Mutating an antibody against ribosomal protein uS10c

The target is small ribosomal subunit protein uS10c: MKIRLQIKAYDYRLMNQVCDKICSIVTLTNANLKGPVPLPTRRKIYCVLRSPHVNKDAREHFEIKTYKRLIDIQNSSLQTIDSLKQLNLPAGIDLCVNFI

The starting antibody Fv, numbered sequentially along each chain: VH: EVQLQESGPSLVKPSQTLSLTCSVTGDSITNDYWSWIRKFPGNKLEYMGYIDLEGDTDYHPSLKSRISITRDTSKNQYYLQLNSVTTEDTATYYCASMLNLVWGAGTTVTVSS VL: DIVLTQSPATLSVTPGDSVSLSCRASQSVSSYLHWYQQKSHESPRLLIKYASTRVSGIPSRFSGSGSGTDFTLSINSVETEDFGMYFCQQTYSDHWTFGGGTKLEIK

A model of the two together, with the target as the first chain:
């Protein structure tokens, strides 16, 4: 059974923690791991003026990064699936699961 | 099994655009992530960027202003374009699968007048 | 970017010797460290994936160990076909990086 996981996070360290947990589960249940592969990071830059009466050179920029990673799991077992279902995801993680 | 083969010119003049093709067999190009990697004289390897399942790309910041990676799913090929090359772009160029960690044989490109 | 430092740069050995090649990362890459062999004019050949998992078809004399920042590729009883370049690769970060390589050559 092949499973494709897409993981989104705003925090790089949190992303790595979750990926490490998933990889540990895959290894312990003798499934085959492919990835994690970084997907294109979404970066949105917002350009705002601090005040309408301020010089144009007083602009501020905000950047929001959404980190994404892909993991494929091959030869997954019922134990692999059950362990992944019981995985406690911290706040700030979005996990998308596709069976393929 | 997945196999990759690079093709393109072996000599490119400075300021021109380097264009390479990677032909993929043994899997559909839509089932993996496909990267370009180059090896400079002196054996230093540099990751250049990739194209994902949906055709979206990500590039190493050092190359972002002049690199383009595209694909043609009907031909099962993906492509590298590197604009405004200099002699420092002389390298062996490899295409590679990101999920399977399989590389092509590589093609050597010399940038010289 | 994460720097991978391989040592030694060159290993001169006699067939039958056992050797260890080191790869050190500038920050933790967890277990996302892979080892390749590359002979002249050939594509890189993946030997070990995810620090310690030997790829199917790779002889059992090859093994990998380590996690975090310190990784080792071991070759037990080197054979004449093993001479060539070995390099490590990390896939932990958004930008892949590679070690400078260790050349394994006949003494």

All structures and binding effects described here are computed predictions, not measurements.

What does light Tyr50→Asp do? Predicted binding is weaker, and the mutation is dropped. In CDR-L2, the tyrosine lies against target Leu33, Gly35 and Pro36 and hydrogen-bonds to the Gly35 backbone. The mutant cannot be placed reliably, so its contacts are unknown, but a short, charged side chain is probably a poor substitute for a ring on this largely nonpolar patch.

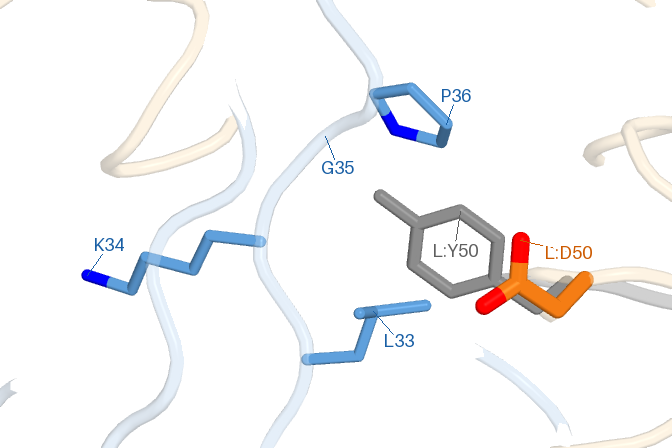
Light Tyr50→Asp is overlaid on the earlier pose beside target Leu33 to Pro36, with the old side chain gray, the new one orange and the target blue. Here and below, any dashes link polar atoms that lie close in one sampled model; the text goes by what most predictions agree on, which may be fewer bonds.

How does light Ser30→Tyr + light Asp94→Val fare? Predicted affinity holds steady, and neither mutation is kept. Light 30, in CDR-L1, trades a hydrogen bond to target Asp20 for contact with Asn16 on the same helix. In CDR-L3, valine meets target Pro38 and Leu39, where aspartate only grazed the surface. Light Tyr32 also switches its hydrogen bond from target Asp20 to Arg69, and the gains and losses may cancel.

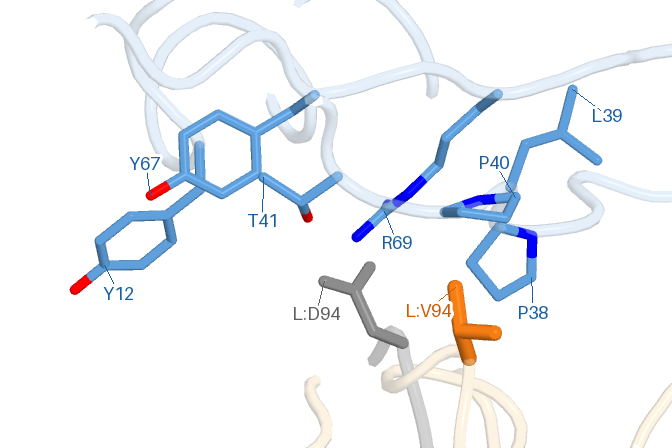
Light Asp94→Val is shown with target Tyr12, Pro38 to Thr41, Tyr67 and Arg69.

What follows from heavy Tyr33→Trp + heavy Tyr50→Phe? The mutant ranks about level with the starting antibody, which remains the working design. Tryptophan in CDR-H1 covers the same target residues as tyrosine: Val37, Leu39 and Leu70. Phenylalanine in CDR-H2 keeps contact with target Pro40 but, lacking a hydroxyl, loses the hydrogen bonds to the Pro38 and Leu39 backbone. Those bonds appear dispensable, at least in this pairing.

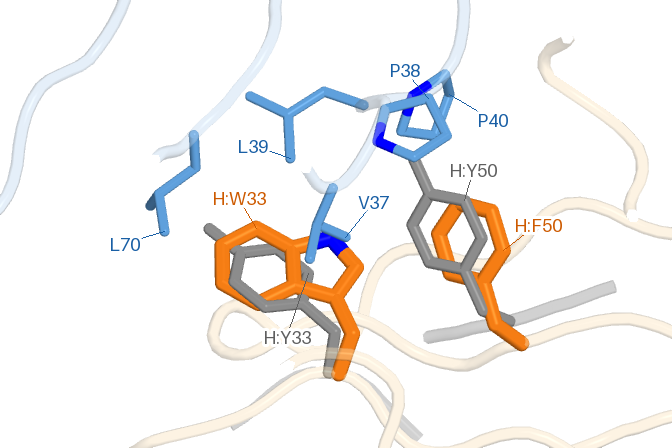
Heavy Tyr33→Trp + heavy Tyr50→Phe is shown with target Val37 to Pro40 and Leu70.

What about heavy Leu99→Asp + light Tyr32→Phe? The result is a large predicted loss, and both are discarded. Heavy Leu99, in CDR-H3, sits among target Lys34, Val37, Leu70 and Asp72. Light Tyr32 hydrogen-bonds to target Asp20 and rests against Cys23 and Pro36. No dependable structure emerges for the mutant. Placing a negative charge beside greasy residues and Asp72 could be costly, as could removing the tyrosine hydroxyl, but the two effects cannot be separated.

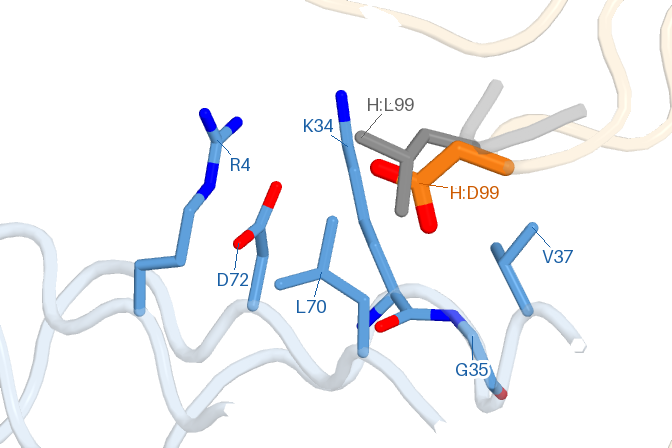
Heavy Leu99→Asp is shown with target Arg4, Lys34, Gly35, Val37, Leu70 and Asp72.

Where does heavy Leu53→Pro + light Tyr50→Trp lead? Predicted affinity falls, so the working design stays. Heavy Leu53, in CDR-H2, had leaned on target Arg4, and light Tyr50 on the stretch from Leu33 to Pro36. The mutant's placement is uncertain. Proline might distort its loop, or tryptophan might be too bulky for its site.

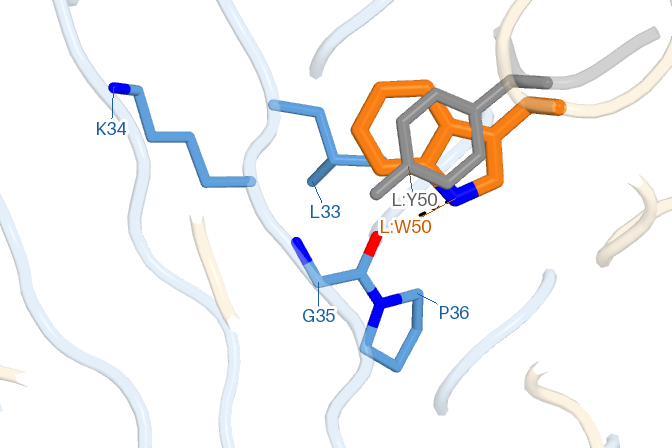
Light Tyr50→Trp is shown with target Leu33, Lys34, Gly35 and Pro36.

How does heavy Asp58→Lys + light Tyr50→His compare? Predicted binding is essentially unchanged, and the pair is set aside. Lysine in CDR-H2 largely gives up the aspartate's contact with target Pro40. Histidine loses target Pro36 but retains Leu33 and the hydrogen bond to the Gly35 backbone. Considering the earlier aspartate and tryptophan mutants, light 50 may suit a modest ring that can donate a hydrogen bond.

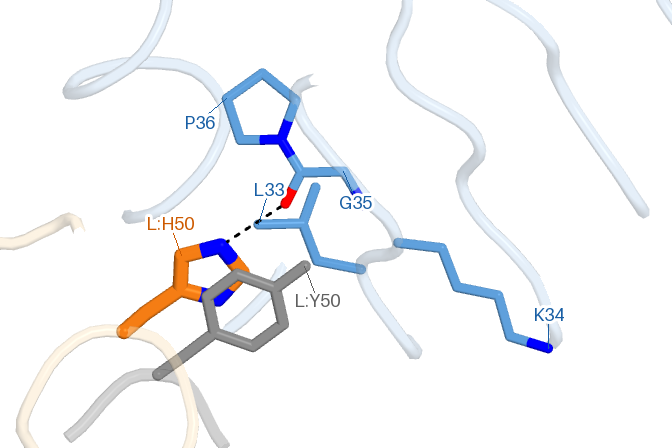
Light Tyr50→His is shown with target Leu33, Lys34, Gly35 and Pro36.

What happens with heavy Asn31→Val + heavy Tyr50→Ser? There is no clear predicted gain or loss, and neither is retained. Heavy 31 bonds to target Arg4 through its own backbone, so valine preserves that link. Serine scarcely reaches the target, but heavy Tyr33 takes over contact with Pro40 and the Pro38 backbone, while heavy Asp52 forms a salt bridge with target Lys68. These neighbors may compensate for the missing ring.

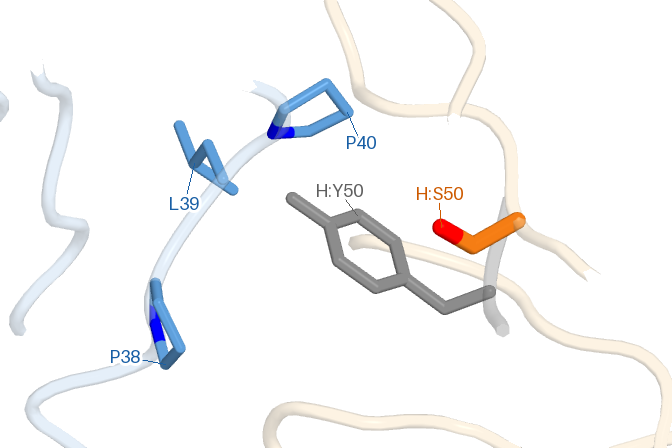
Heavy Tyr50→Ser is shown with target Pro38, Leu39 and Pro40.

What does heavy Tyr33→Pro change? Predicted binding is much stronger, and this mutant becomes the working design. Proline still touches target Val37 and Leu70, though it lets go of Leu39. Next door, heavy Asp32 gains a salt bridge with target Arg4, despite also approaching the like-charged Asp72. Light Lys49 gains a hydrogen bond to target Asn32, and light Tyr92 loses its backbone bond to Arg69. A compact, rigid residue may let CDR-H1 settle more favorably against the target's strands.

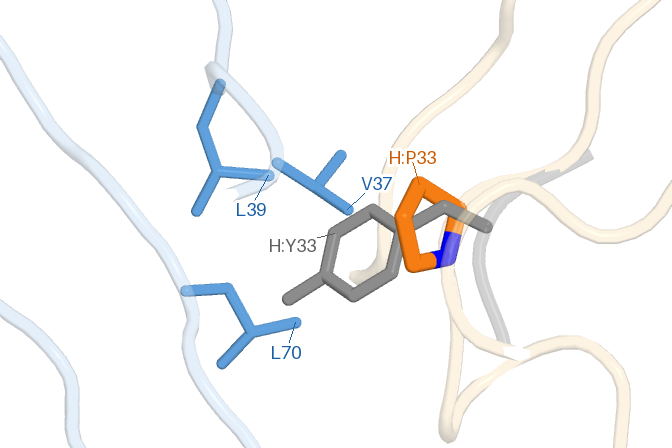
Heavy Tyr33→Pro is shown with target Val37, Leu39 and Leu70.

How does heavy Leu53→Arg + light Tyr32→His turn out? The modelled interface is about as good as before, and both are left behind. Heavy Leu53, now against target Leu70, gives way to a positive charge near target Arg4, with no evident net penalty. Histidine at light 32 loses target Cys23 but keeps Pro36 and the hydrogen bond to Asp20, a bond that phenylalanine's side chain cannot make.

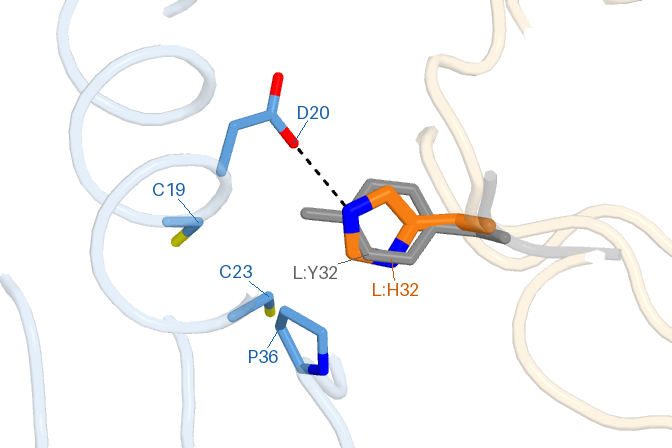
Light Tyr32→His is shown with target Cys19, Asp20, Cys23 and Pro36.

What is the effect of heavy Asp56→Glu? Predicted affinity stays level, so aspartate remains. Both acids in this CDR-H2 position touch target Pro40, and the extra length finds no new partner.

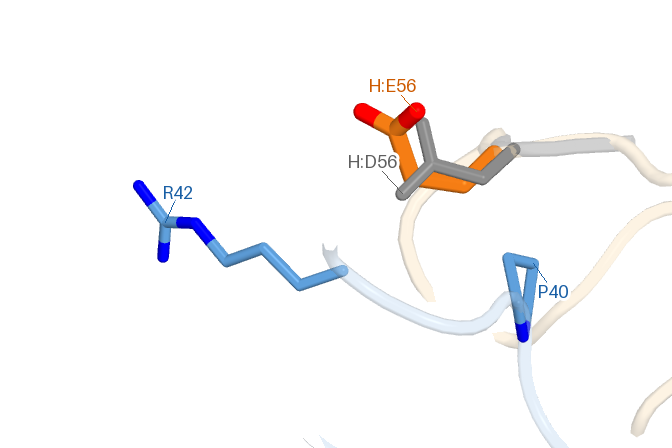
Heavy Asp56→Glu is shown with target Pro40 and Arg42.

What comes of light Tyr92→Arg? Predicted affinity rises, and the mutation joins the working design. This CDR-L3 tyrosine originally hydrogen-bonded to target Asn16, but by now it only brushes Tyr12 and Asn16. Arginine lies along Asn16 and forms a salt bridge with Asp20, one helical turn away. Its reach and positive charge probably explain the gain.

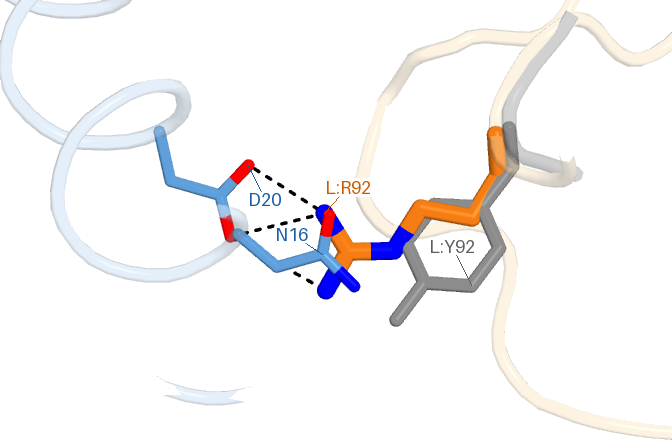
Light Tyr92→Arg is shown with target Asn16 and Asp20.

And heavy Asn31→Tyr + heavy Asn100→Asp? The modelled interface improves, and both are carried forward. Heavy 31 keeps its backbone hydrogen bond to target Arg4. In CDR-H3, aspartate turns a hydrogen bond with target Lys34 into a salt bridge. Heavy Leu99 also gains contact with target Asp72, light Asp94 with Pro38 and light Trp96 with Val37. The charge pair is an appealing explanation, but neither mutation is tested alone, so the credit belongs to them jointly.

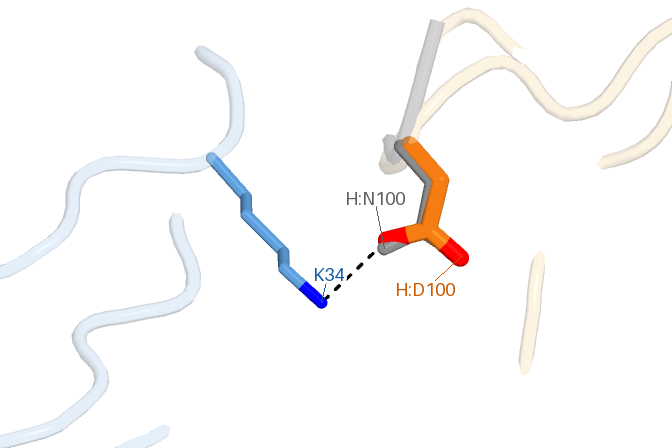
Heavy Asn100→Asp is shown with target Lys34.

What does heavy Pro33→Phe bring? The mutant ranks worse, and proline stays. Both residues touch target Val37, Leu39 and Leu70 here, so direct contacts do not explain the difference. However, heavy Asp32 loses its salt bridge to target Arg4, and heavy Leu53 loses contact with Leu39. Since tryptophan, in a paired mutant, did no better than tyrosine, proline's advantage over aromatic rings may lie in how it positions its neighbors.

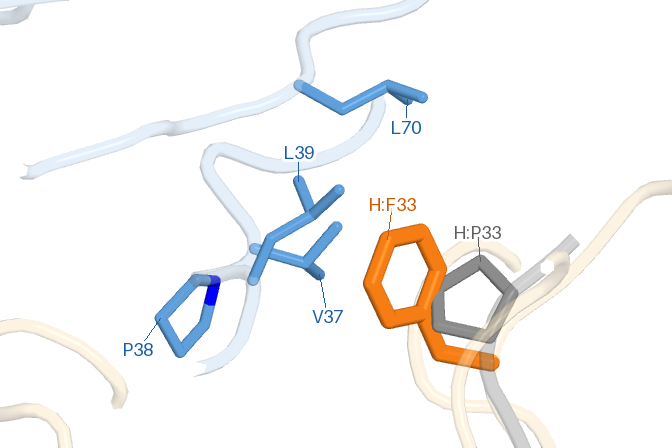
Heavy Pro33→Phe is shown with target Val37, Pro38, Leu39 and Leu70.

How does heavy Asp58→Glu perform? Predicted binding hardly moves, and the mutation is not adopted. Aspartate rests on target Pro40, whereas glutamate only skims Pro40 and Thr41. Together with the earlier lysine mutant, this suggests that the contact contributes little.

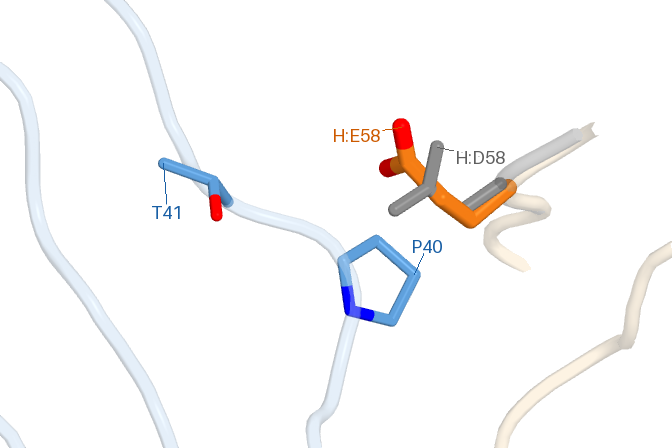
Heavy Asp58→Glu is shown with target Pro40 and Thr41.

What happens after light Asp94→Trp? The mutant ranks much the same, and the working design is unchanged. Aspartate now touches target Pro38 and forms a salt bridge with Arg69, while tryptophan makes only glancing contact with Pro38. Light Lys49 gains a hydrogen bond to the target Leu33 backbone. Either that offsets the loss or the salt bridge is worth little.

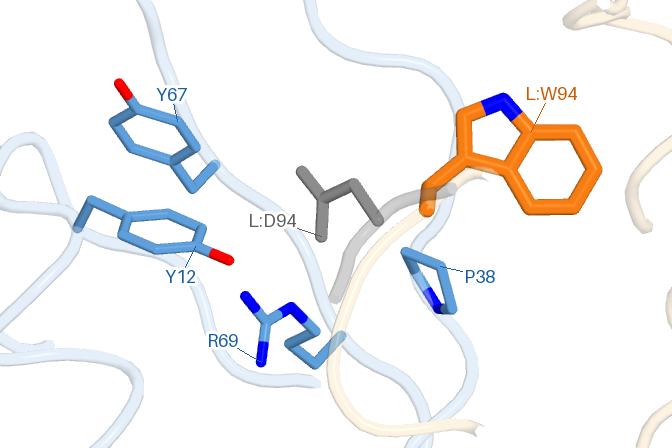
Light Asp94→Trp is shown with target Tyr12, Pro38, Tyr67 and Arg69.

What does light Ser30→Thr do? Predicted affinity is about the same, so serine stays. Both small side chains sit at the fringe of target Asp20, and the added methyl group makes no substantial contact.

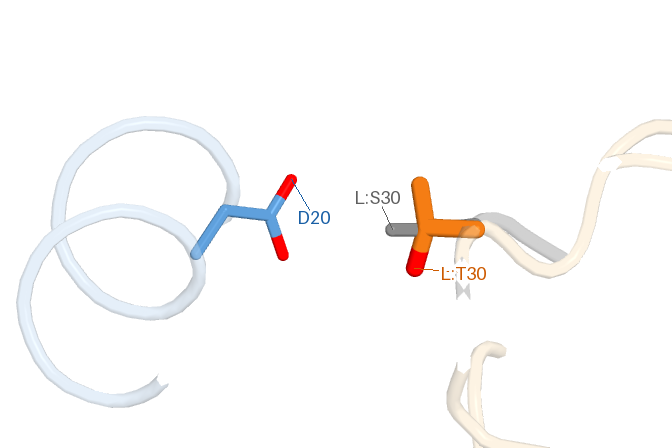
Light Ser30→Thr is shown with target Asp20.

The best design overall carries heavy Asn31→Tyr + heavy Tyr33→Pro + heavy Asn100→Asp + light Tyr92→Arg. Its predicted binding is much stronger than the starting antibody's, and its interface is modelled with confidence.

Its sequence is: VH: EVQLQESGPSLVKPSQTLSLTCSVTGDSITYDPWSWIRKFPGNKLEYMGYIDLEGDTDYHPSLKSRISITRDTSKNQYYLQLNSVTTEDTATYYCASMLDLVWGAGTTVTVSS VL: DIVLTQSPATLSVTPGDSVSLSCRASQSVSSYLHWYQQKSHESPRLLIKYASTRVSGIPSRFSGSGSGTDFTLSINSVETEDFGMYFCQQTRSDHWTFGGGTKLEIK

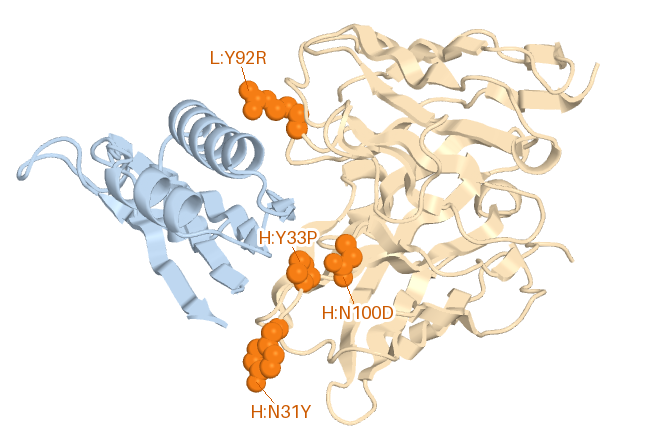
The final complex shows the target in pale blue and the antibody in pale orange, with side chains that differ from the start as orange spheres.

The predictions favor a nonpolar center flanked by matched charges. Over target Val37 and Leu70, they favor compact proline at heavy 33, the largest single gain, with leucine retained at heavy 99. Around this center, they favor arginine at light 92 for target Asp20, and aspartate at heavy 100 for Lys34, the latter supported only alongside heavy Tyr31. The salt bridge from heavy Asp32 to target Arg4 accompanies the better designs, although heavy 32 itself is never mutated.

At light 32 and light 50, the predictions favor keeping rings that can hydrogen-bond to target Asp20 and the Gly35 backbone, respectively: tyrosine serves, and histidine is tolerated in paired mutants. Heavy 50, 56 and 58 near target Pro40, along with light 30 and 94, accept the replacements tried without predicted benefit. Avoid aspartate at light 50 and an aromatic ring in place of heavy Pro33. The pairs heavy Leu99→Asp + light Tyr32→Phe and heavy Leu53→Pro + light Tyr50→Trp are also disfavored, though which member of each causes the predicted loss is unresolved.